A glutamate on a helix of this Planctomycetaceae bacterium thioesterase accepts hydrogen bonds from two tyrosines of the starting antibody Fv, while a like-charged antibody aspartate sits close by. All structures and outcomes here are computed, and none was tested in an assay.

Target: MSTAMWFGSSSPNGLRKRFAEQICQTLFQECHGLMPTIDKPDALADYSVITSVSVQWGDQDAFGHVNNVVYFRWFESNRMEYATRCGLAAAPQEPELAPILARVSCNYRLQVRHPDLLYIGGRMTRIGTSSMTLQHAIYSQQQQKLVADGESVMVLFDYQTQQSHPVAADLRRAVEDLEGCSFDIP

Starting Fv: VH: EVQLLESGGGLVQPGGSLRLSCAASGIPLSGGGYMYWVRQAPGKGLEWIGSISIDILDFTYYADSAKGRFTISRDNSKNTLYLQMNSLRAEDTAVYYCARGFAWFLFYFDLWGQGTLVTVSS VL: DIQMTQSPSSLSASVGDRVTITCQASESISYNLLAWYQQKPGKAPKLLIYRASTLQSGVPSRFSGSGSGTDFTLTISSLQPEDFATYYCQQVEYYGSYTVTFGGGTKVEIK

The predicted pose of the binder on its target:
């Protein structure tokens, strides 16, 4: 069984083929460990990365609804999956270089209760010089509705220098390939 | 130099409590990413105990063996991670390591402390 | 939770031998999120390989990892005296509930 991350159609243009083959082979090896299969709800059609989460009994507060803080945990799971899909976790050549969460926000639309199966959508909406903005949405299978949406702003950070670091061209390209669109440099 | 140093291990009776510390140097614990506690009973393999996200929300995750008895926390002013262990049992006897993964590198532990021994016996 | 079955539990080998250690997951490992560690007696584990096949910085090229899905392999192409140690595989589940699982370990001893 092979993953669907292979970009490779052969092309008579050797230059374009060479570049596509190298990126494709890197993503193919990293993603050949099988991406999860998730049926995307229609409400999340515009989201490129979908994470599913089962609501746990312990996520609820004393009033029987999921605590508002847990929604940010669900966004975190989606951020981690996005990072894995675009190869961000594969930048081992830079010592101590990693994204940090600079800001996160959530709009609570509907309460959530156990039991439920949630689908969290993530998509990149902006890439700045050193920052990236993901938009999230949460769909409840039990309620058949979007229950929340929000954003994560991440800054690529060099822990050794304690300074932000520019988003490298290969990371930008990996995100653009995943999203199927280009992002302007500010 | 980036280092993790555990302390606070020792002999404790069953039912007792103990707090372990993991002092970080060369990296702030307030910068994001995840920290971990992993233990190893004498002559046995590695067992993950729990994790904490060191971001603005401090989410914690625990193994079933630790839930309800162990609590992970941190003190940014001391750049230190803690493991509070309550209701200790003989099977909690182990060397306890703290470990780091980079932000977004939740999946593997690239920096480990030297470990601190906890012995639970009467 | 995903169980990790590591084989063999121990082996004896000579310097220069090719050594193969396997790790089998009870369910498919998403994104090849599997790591290998080396541990010497009295020391903390050391990361060798992450994402099944990527060599950690500073690790000798005689170490390699392969596999996907449920079956993963660590290979030492030509065993050296410093390679006698215990080796562990490790995976993480991160959907909804974050859980980390290690294999039972493989002790590599000098013959």
């Amino acid at each position: 069984m092979s993953t669907a991350m292979w970009f490779g159609s052969s092309s008579p243009n050797g230059l374009r083929k060479r570049f596509a083959e190298q990126i494709c082979q890197t993503l193919f090896q990293e993603c050949h460990g099988l991406m999860p299969t998730i049926d995307k709800p229609d409400a999340l059609a515009d989201y490129s990365v979908i994470t599913s989460v089962s609501v746990q009994w312990g996520d609820q507060d004393a009033f029987g609804h999921v605590n508002n803080v847990v929604y940010f945990r669900w966004f975190e799971s989606n951020r981690m999956e996005y990072a894995t899909r675009c190869g961000l976790a594969a930048a081992p050549q830079e010592p101590e270089l990693a994204p940090i969460l600079a800001r996160v926000s959530c709009n609570y639309r509907l309460q959530v209760r156990h039991p439920d199966l949630l689908y969290i959508g993530g998509r990149m909406t902006r890439i700045g010089t050193s920052s990236m903005t993901l938009q999230h949405a949460i769909y409840s299978q039990q309620q058949q509705k979007l229950v929340a949406d929000g954003e994560s702003v991440m800054v690529l950070f060099d822990y050794q220098t304690q300074q932000s670091h520019p988003v490298a061209a290969d990371l930008r390209r990996a995100v653009e390939d995943l999203e199927g669109c280009s992002f302007d440099i500010p | 130099e980036v280092q993790l140093l555990e302390s606070g291990g020792g002999l404790v009776q069953p039912g007792g409590s103990l707090r372990l510390s993991c002092a970080a140097s060369g990296i702030p614990l307030s910068g994001g990413g995840y920290m971990y506690w992993v233990r190893q009973a004498p002559g046995k393999g590695l067992e993950w105990i729990g994790s904490i996200s060191i971001d603005i929300l401090d989410f914690t995750y625990y193994a079933d063996s630790a839930k309800g008895r162990f609590t992970i926390s941190r003190d940014n002013s001391k750049n230190t991670l803690y493991l509070q262990m309550n209701s200790l049992r003989a099977e909690d006897t182990a060397v306890y390591y703290c470990a780091r993964g980079f932000a977004w590198f939740l999946f593997y532990f690239d920096l480990w402390g030297q470990g601190t021994l906890v012995t639970v016996s009467s | 939770d995903i169980q990790m079955t590591q084989s063999p539990s121990s082996l004896s080998a000579s310097v220069g031998d090719r050594v193969t250690i396997t790790c089998q997951a009870s369910e498919s490992i998403s994104y090849n999120l599997l790591a290998w560690y080396q541990q010497k007696p009295g020391k903390a584990p050391k990361l060798l390989i992450y994402r099944a096949s990527t060599l950690q910085s500073g690790v000798p090229s005689r170490f390699s990892g392969s596999g996907s899905g449920t079956d993963f392999t660590l290979t030492i192409s030509s065993l050296q005296p410093e390679d006698f140690a215990t080796y562990y595989c490790q995976q993480v589940e991160y959907y909804g509930s974050y859980t980390v699982t290690f294999g039972g370990g493989t002790k590599v001893e000098i013959k």

That glutamate is Glu76. Antibody residues are marked HC (heavy chain) or LC (light chain) and numbered sequentially along each chain; unmarked residues are the target's. Each variant is built from and compared with the reference, the best design so far.

Problem: What does HC S53T + HC L106Y + LC Y95L do? HC Ser53 grazes Glu76, HC Leu106 grazes Met80, and LC Tyr95 lies against Thr51 and hydrogen-bonds to Glu81.

Solution: By the model, binding is about as likely, so the reference stays. All three new residues make only glancing contact. Leucine cannot keep the Glu81 bond, but LC Tyr98 reaches Met80, perhaps compensating.

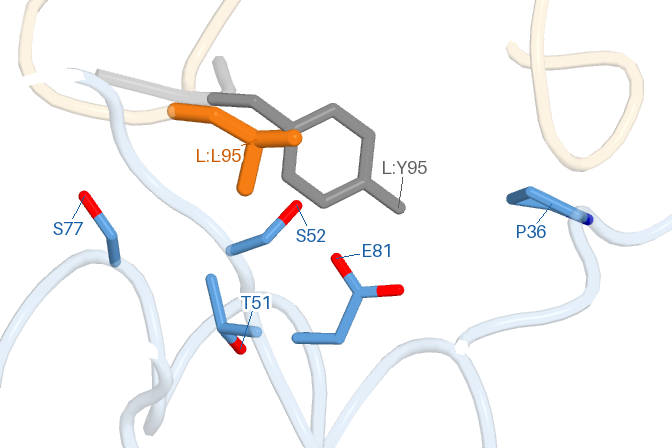
LC Y95L near Thr51 and Glu81, with the old side chain gray, the new one orange and target residues blue. Here and below, any dashes link polar atoms that lie close in one sampled model; the description keeps to bonds found in a majority of the models.

Problem: In CDR-L3, LC Gly96 brushes Val53 and Ser77. How does LC G96N fare?

Solution: The variant is less likely to bind, by the model, and is dropped. Asparagine only skims Val53, Ser54 and Gln56, while LC Tyr31 loses its backbone bond to Leu34, a possible cause.

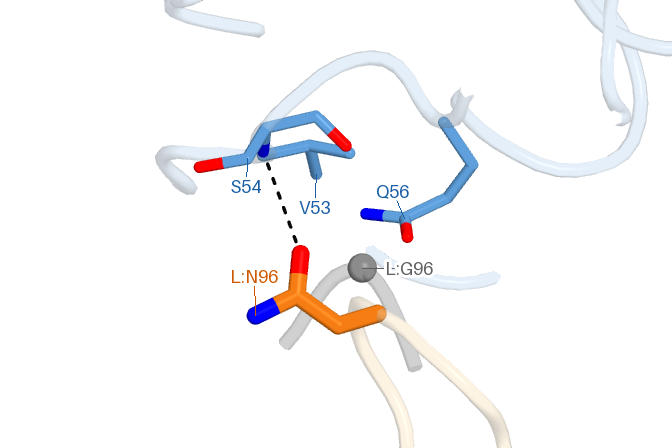
LC G96N beside Val53, Ser54 and Gln56.

Problem: What about HC L106Y alone, where the CDR-H3 leucine grazes Met80?

Solution: The model finds binding more likely, and this becomes the reference. Tyrosine settles against Met80, LC Tyr98 joins it, and HC Trp104 reaches Met132. A broad ring probably suits methionine's flexible, sulfur-bearing side chain, though it missed that fit in the earlier combination.

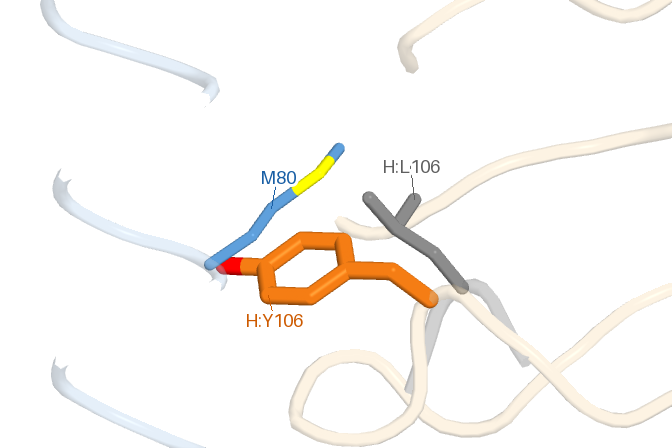
HC L106Y with Met80.

Problem: HC Phe102 covers Ala91, Pro92 and Pro95, HC Tyr106 meets Met80, and LC Thr54 has no lasting contact. What follows from HC F102L + HC Y106L + LC T54S?

Solution: Predicted binding is far less likely; the reference stands. HC Leu102 keeps only Pro95, HC Leu106 still meets Met80, and HC Trp104 leaves Met132. Losing two rings plausibly loosens the fit, but the blame cannot be divided.

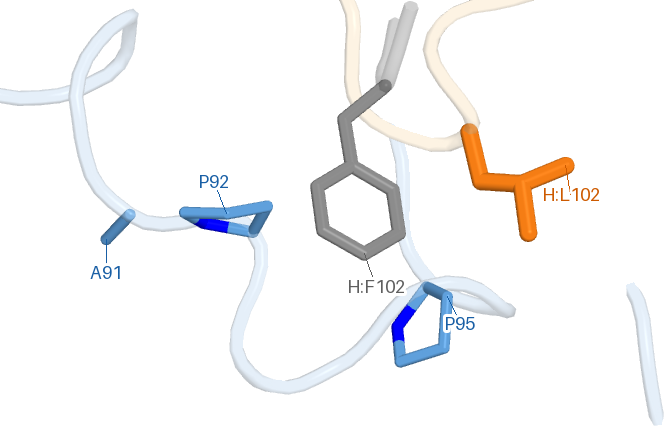
HC F102L beside Ala91, Pro92 and Pro95.

Problem: HC Asp55, near Glu76, shares Leu101 with HC Ile56, and HC Tyr108 skims Ala89. What does HC D55S + HC I56L + HC Y108K bring?

Solution: By the model, this variant is much less likely to bind and is discarded. It cannot be placed reliably, so contacts offer no explanation, even though a potential charge repulsion is gone.

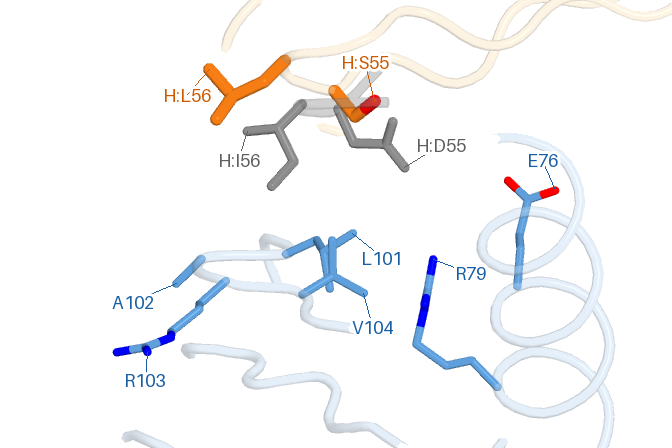
HC I56L + HC D55S near Glu76 and Leu101, with the variant laid onto the earlier design's pose.

Problem: How does HC I56P + HC Y106T + LC Y50M compare? The old residues rest against Leu101, Met80 and Ala90, respectively.

Solution: The modelled chance of binding falls sharply, and the reference holds. Again the pose is uncertain. Proline may distort CDR-H2, and two rings are lost, but no edit is isolated.

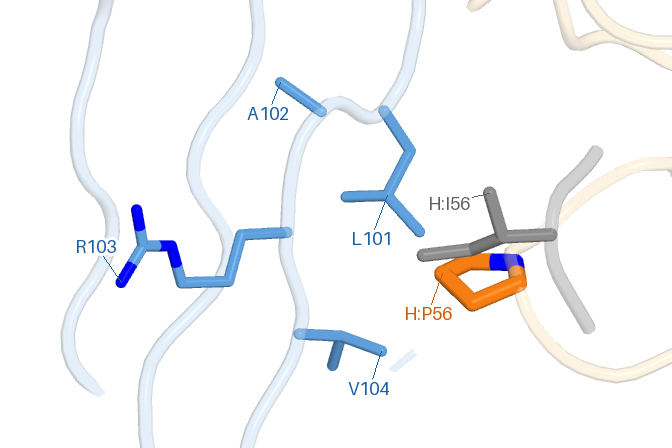
HC I56P near Leu101 and Val104.

Problem: In CDR-H1, the backbone of HC Gly31 hydrogen-bonds to Tyr159. What happens with HC G31I?

Solution: Binding becomes far less likely, by the model, so glycine stays. Isoleucine touches Phe157 and Tyr159, but the bond disappears and the antibody shifts, parting HC Leu57 from Leu101 and HC Trp104 from Met132. There may be too little room for a branched side chain.

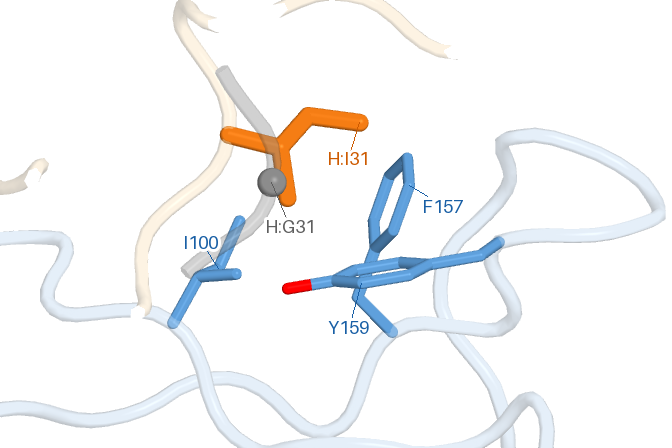
HC G31I with Ile100, Phe157 and Tyr159.

Problem: HC Phe102 covers Ala91, Pro92 and Pro95, HC Phe105 spans Leu88 through Ala91, and LC Leu33 meets Thr84. What comes of HC F102W + HC F105M + LC L33F?

Solution: The model rejects this variant as much less likely to bind. HC Trp102 and LC Phe33 gain no partners, while HC Met105 retains only Ala89. Reduced coverage of that loop may contribute.

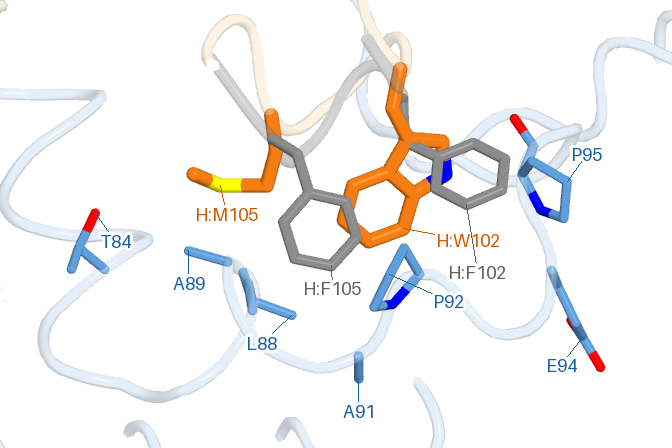
HC F102W + HC F105M along the loop bearing Leu88, Ala89 and Pro92.

Problem: HC Asp58 has no lasting contact, LC Ser30 touches Pro36, and the LC Gly96 backbone now bonds to Ser77. How does HC D58G + LC S30R + LC G96N fare?

Solution: It is more likely to bind, by the model, and all three edits enter the reference. LC Arg30 hydrogen-bonds to the side chain and backbone of Ser52, and LC Asn96 to the backbone of Ser54; HC Gly58 stays clear. Polar partners seem to suit this strand, but asparagine alone hurt earlier, so credit goes to the combination.

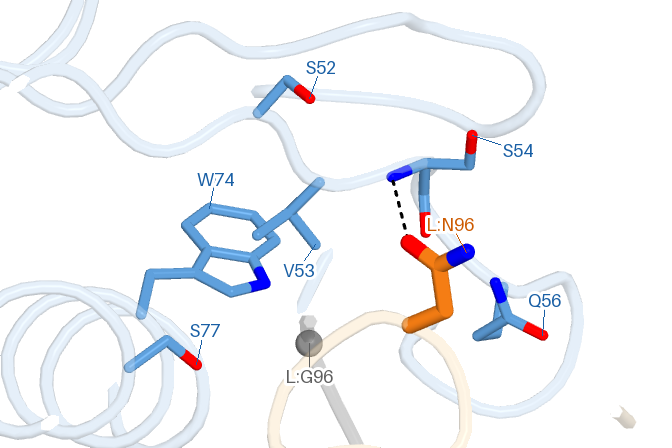
LC G96N beside Ser52, Ser54 and Ser77.

Problem: What does HC F107W + LC N32L + LC N96S do? HC Phe107 contacts Met80, LC Asn32 brushes Gly33 and Leu34, and LC Asn96 bonds to Ser54.

Solution: Computed binding is far less likely, leaving the reference unchanged. Tryptophan keeps Met80, but LC Leu32 finds no partner, LC Ser96 loses the bond, and HC Tyr34 leaves Met80. The larger ring may crowd its neighbours.

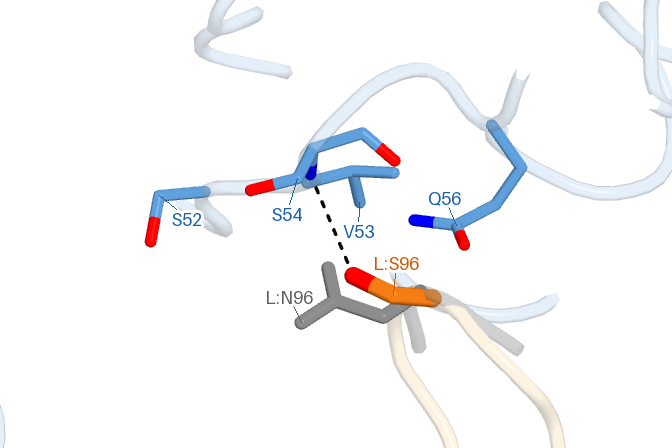
LC N96S near Ser54 and Gln56.

Problem: What about LC N96S alone, replacing the asparagine bonded to Ser54?

Solution: The model sees about the same likelihood of binding, so asparagine stays. Serine keeps the bond, and LC Arg30 forms a salt bridge with Glu81. The preceding loss therefore probably involves the other edits.

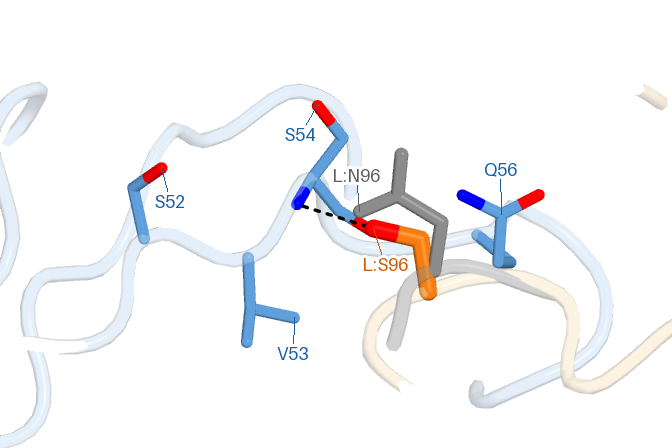
LC N96S with Ser52, Val53 and Ser54.

Problem: In CDR-H1, HC Tyr34 hydrogen-bonds to Glu76 and lies against it and Met80. What follows from HC Y34D?

Solution: By the model, the variant is far less likely to bind and is set aside. Aspartate holds neither partner, and the pose moves. It is probably too short, and its charge may repel Glu76.

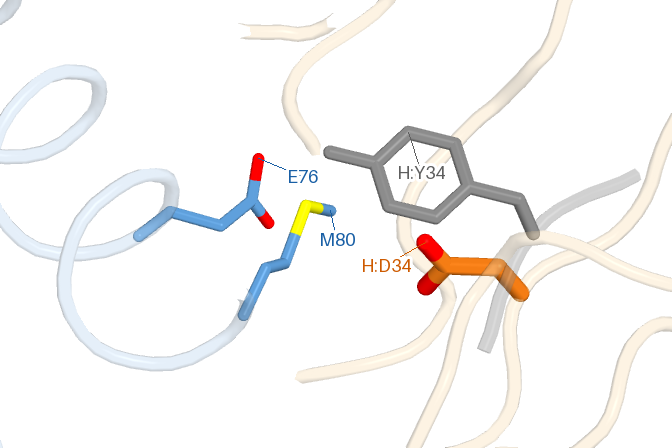
HC Y34D with Glu76 and Met80.

Problem: HC Ile56 touches Leu101, HC Leu57 touches Phe72, Leu101 and Val104, and LC Asn96 bonds to Ser54. How does HC I56V + HC L57H + LC N96D compare?

Solution: Binding is predicted to be less likely, and the reference remains. Aspartate preserves the bond, but valine loses contact and histidine merely grazes Val104. Smaller or more polar residues probably cover this hydrophobic patch poorly.

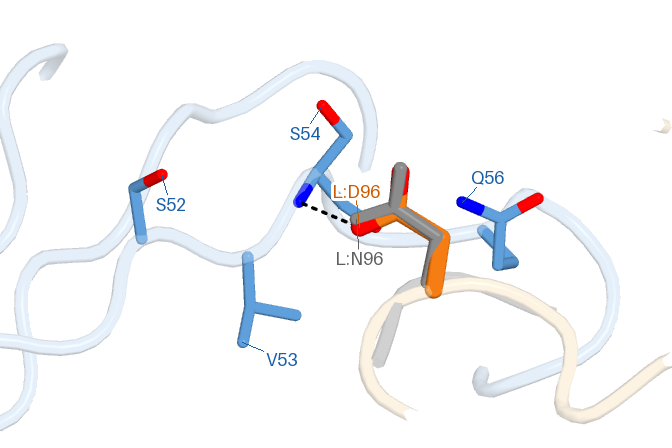
LC N96D beside Ser52 and Ser54.

Problem: HC Trp104 nestles among Leu88, Pro99, Met132 and Leu156, framework LC Tyr50 contacts Ala90 and bonds to Ala91, and LC Arg51 skims Ala89. What does HC W104Y + LC Y50K + LC R51Y bring?

Solution: The model rates binding much less likely, so none is kept. In a shifted pose, HC Tyr104 bonds to Arg79 and touches Pro99 and Ile100, LC Lys50 loses contact, and LC Tyr51 bonds to Ala89. The new bonds apparently cannot replace the lost hydrophobic contacts.

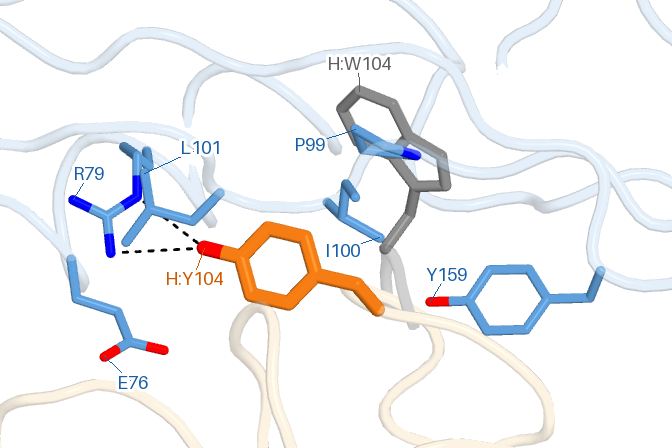
HC W104Y near Arg79, Pro99 and Ile100, with the old binder laid onto the new pose.

Problem: What happens with HC W104P, at the tryptophan among Leu88, Pro99, Met132 and Leu156?

Solution: This variant is far less likely to bind, by the model, and tryptophan stays. Proline reaches only Leu88 and Ala89, probably leaving the pocket unfilled, and may also bend CDR-H3.

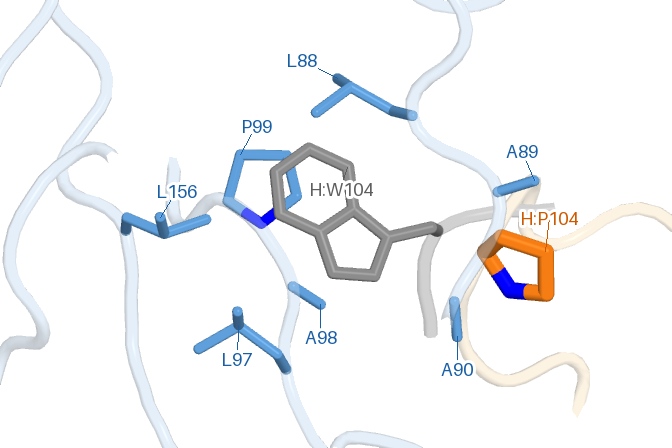
HC W104P near Leu88, Ala89, Pro99 and Leu156.

The best design carries HC D58G + HC L106Y + LC S30R + LC G96N. By the model, it is far more likely to bind than the start, with a confidently predicted interface.

Final Fv: VH: EVQLLESGGGLVQPGGSLRLSCAASGIPLSGGGYMYWVRQAPGKGLEWIGSISIDILGFTYYADSAKGRFTISRDNSKNTLYLQMNSLRAEDTAVYYCARGFAWFYFYFDLWGQGTLVTVSS VL: DIQMTQSPSSLSASVGDRVTITCQASESIRYNLLAWYQQKPGKAPKLLIYRASTLQSGVPSRFSGSGSGTDFTLTISSLQPEDFATYYCQQVEYYNSYTVTFGGGTKVEIK

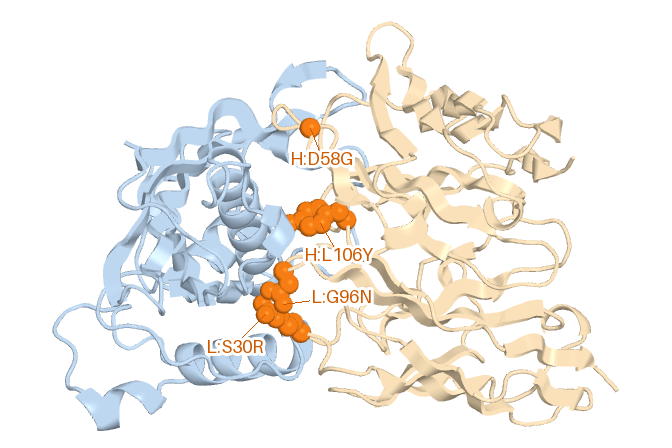
The final complex, with the target pale blue, the binder pale orange and side chains that differ from the start as orange spheres.

The predictions favor large rings at the core: HC Trp104 in the hydrophobic pocket, HC Tyr106 against Met80, and HC Tyr34 bonded to Glu76. They favor glycine at HC 31 beside Tyr159. Evidence from combined edits also supports hydrophobic HC Ile56 and HC Leu57 over Leu101, rings at HC 102, HC 105 and LC 50 along the target's Ala89 to Pro92 loop, and LC Arg30 with asparagine or serine at LC 96 facing Ser52 and Ser54. They disfavor shrinking the core rings, adding bulk at HC 31, and placing an acid at HC 34.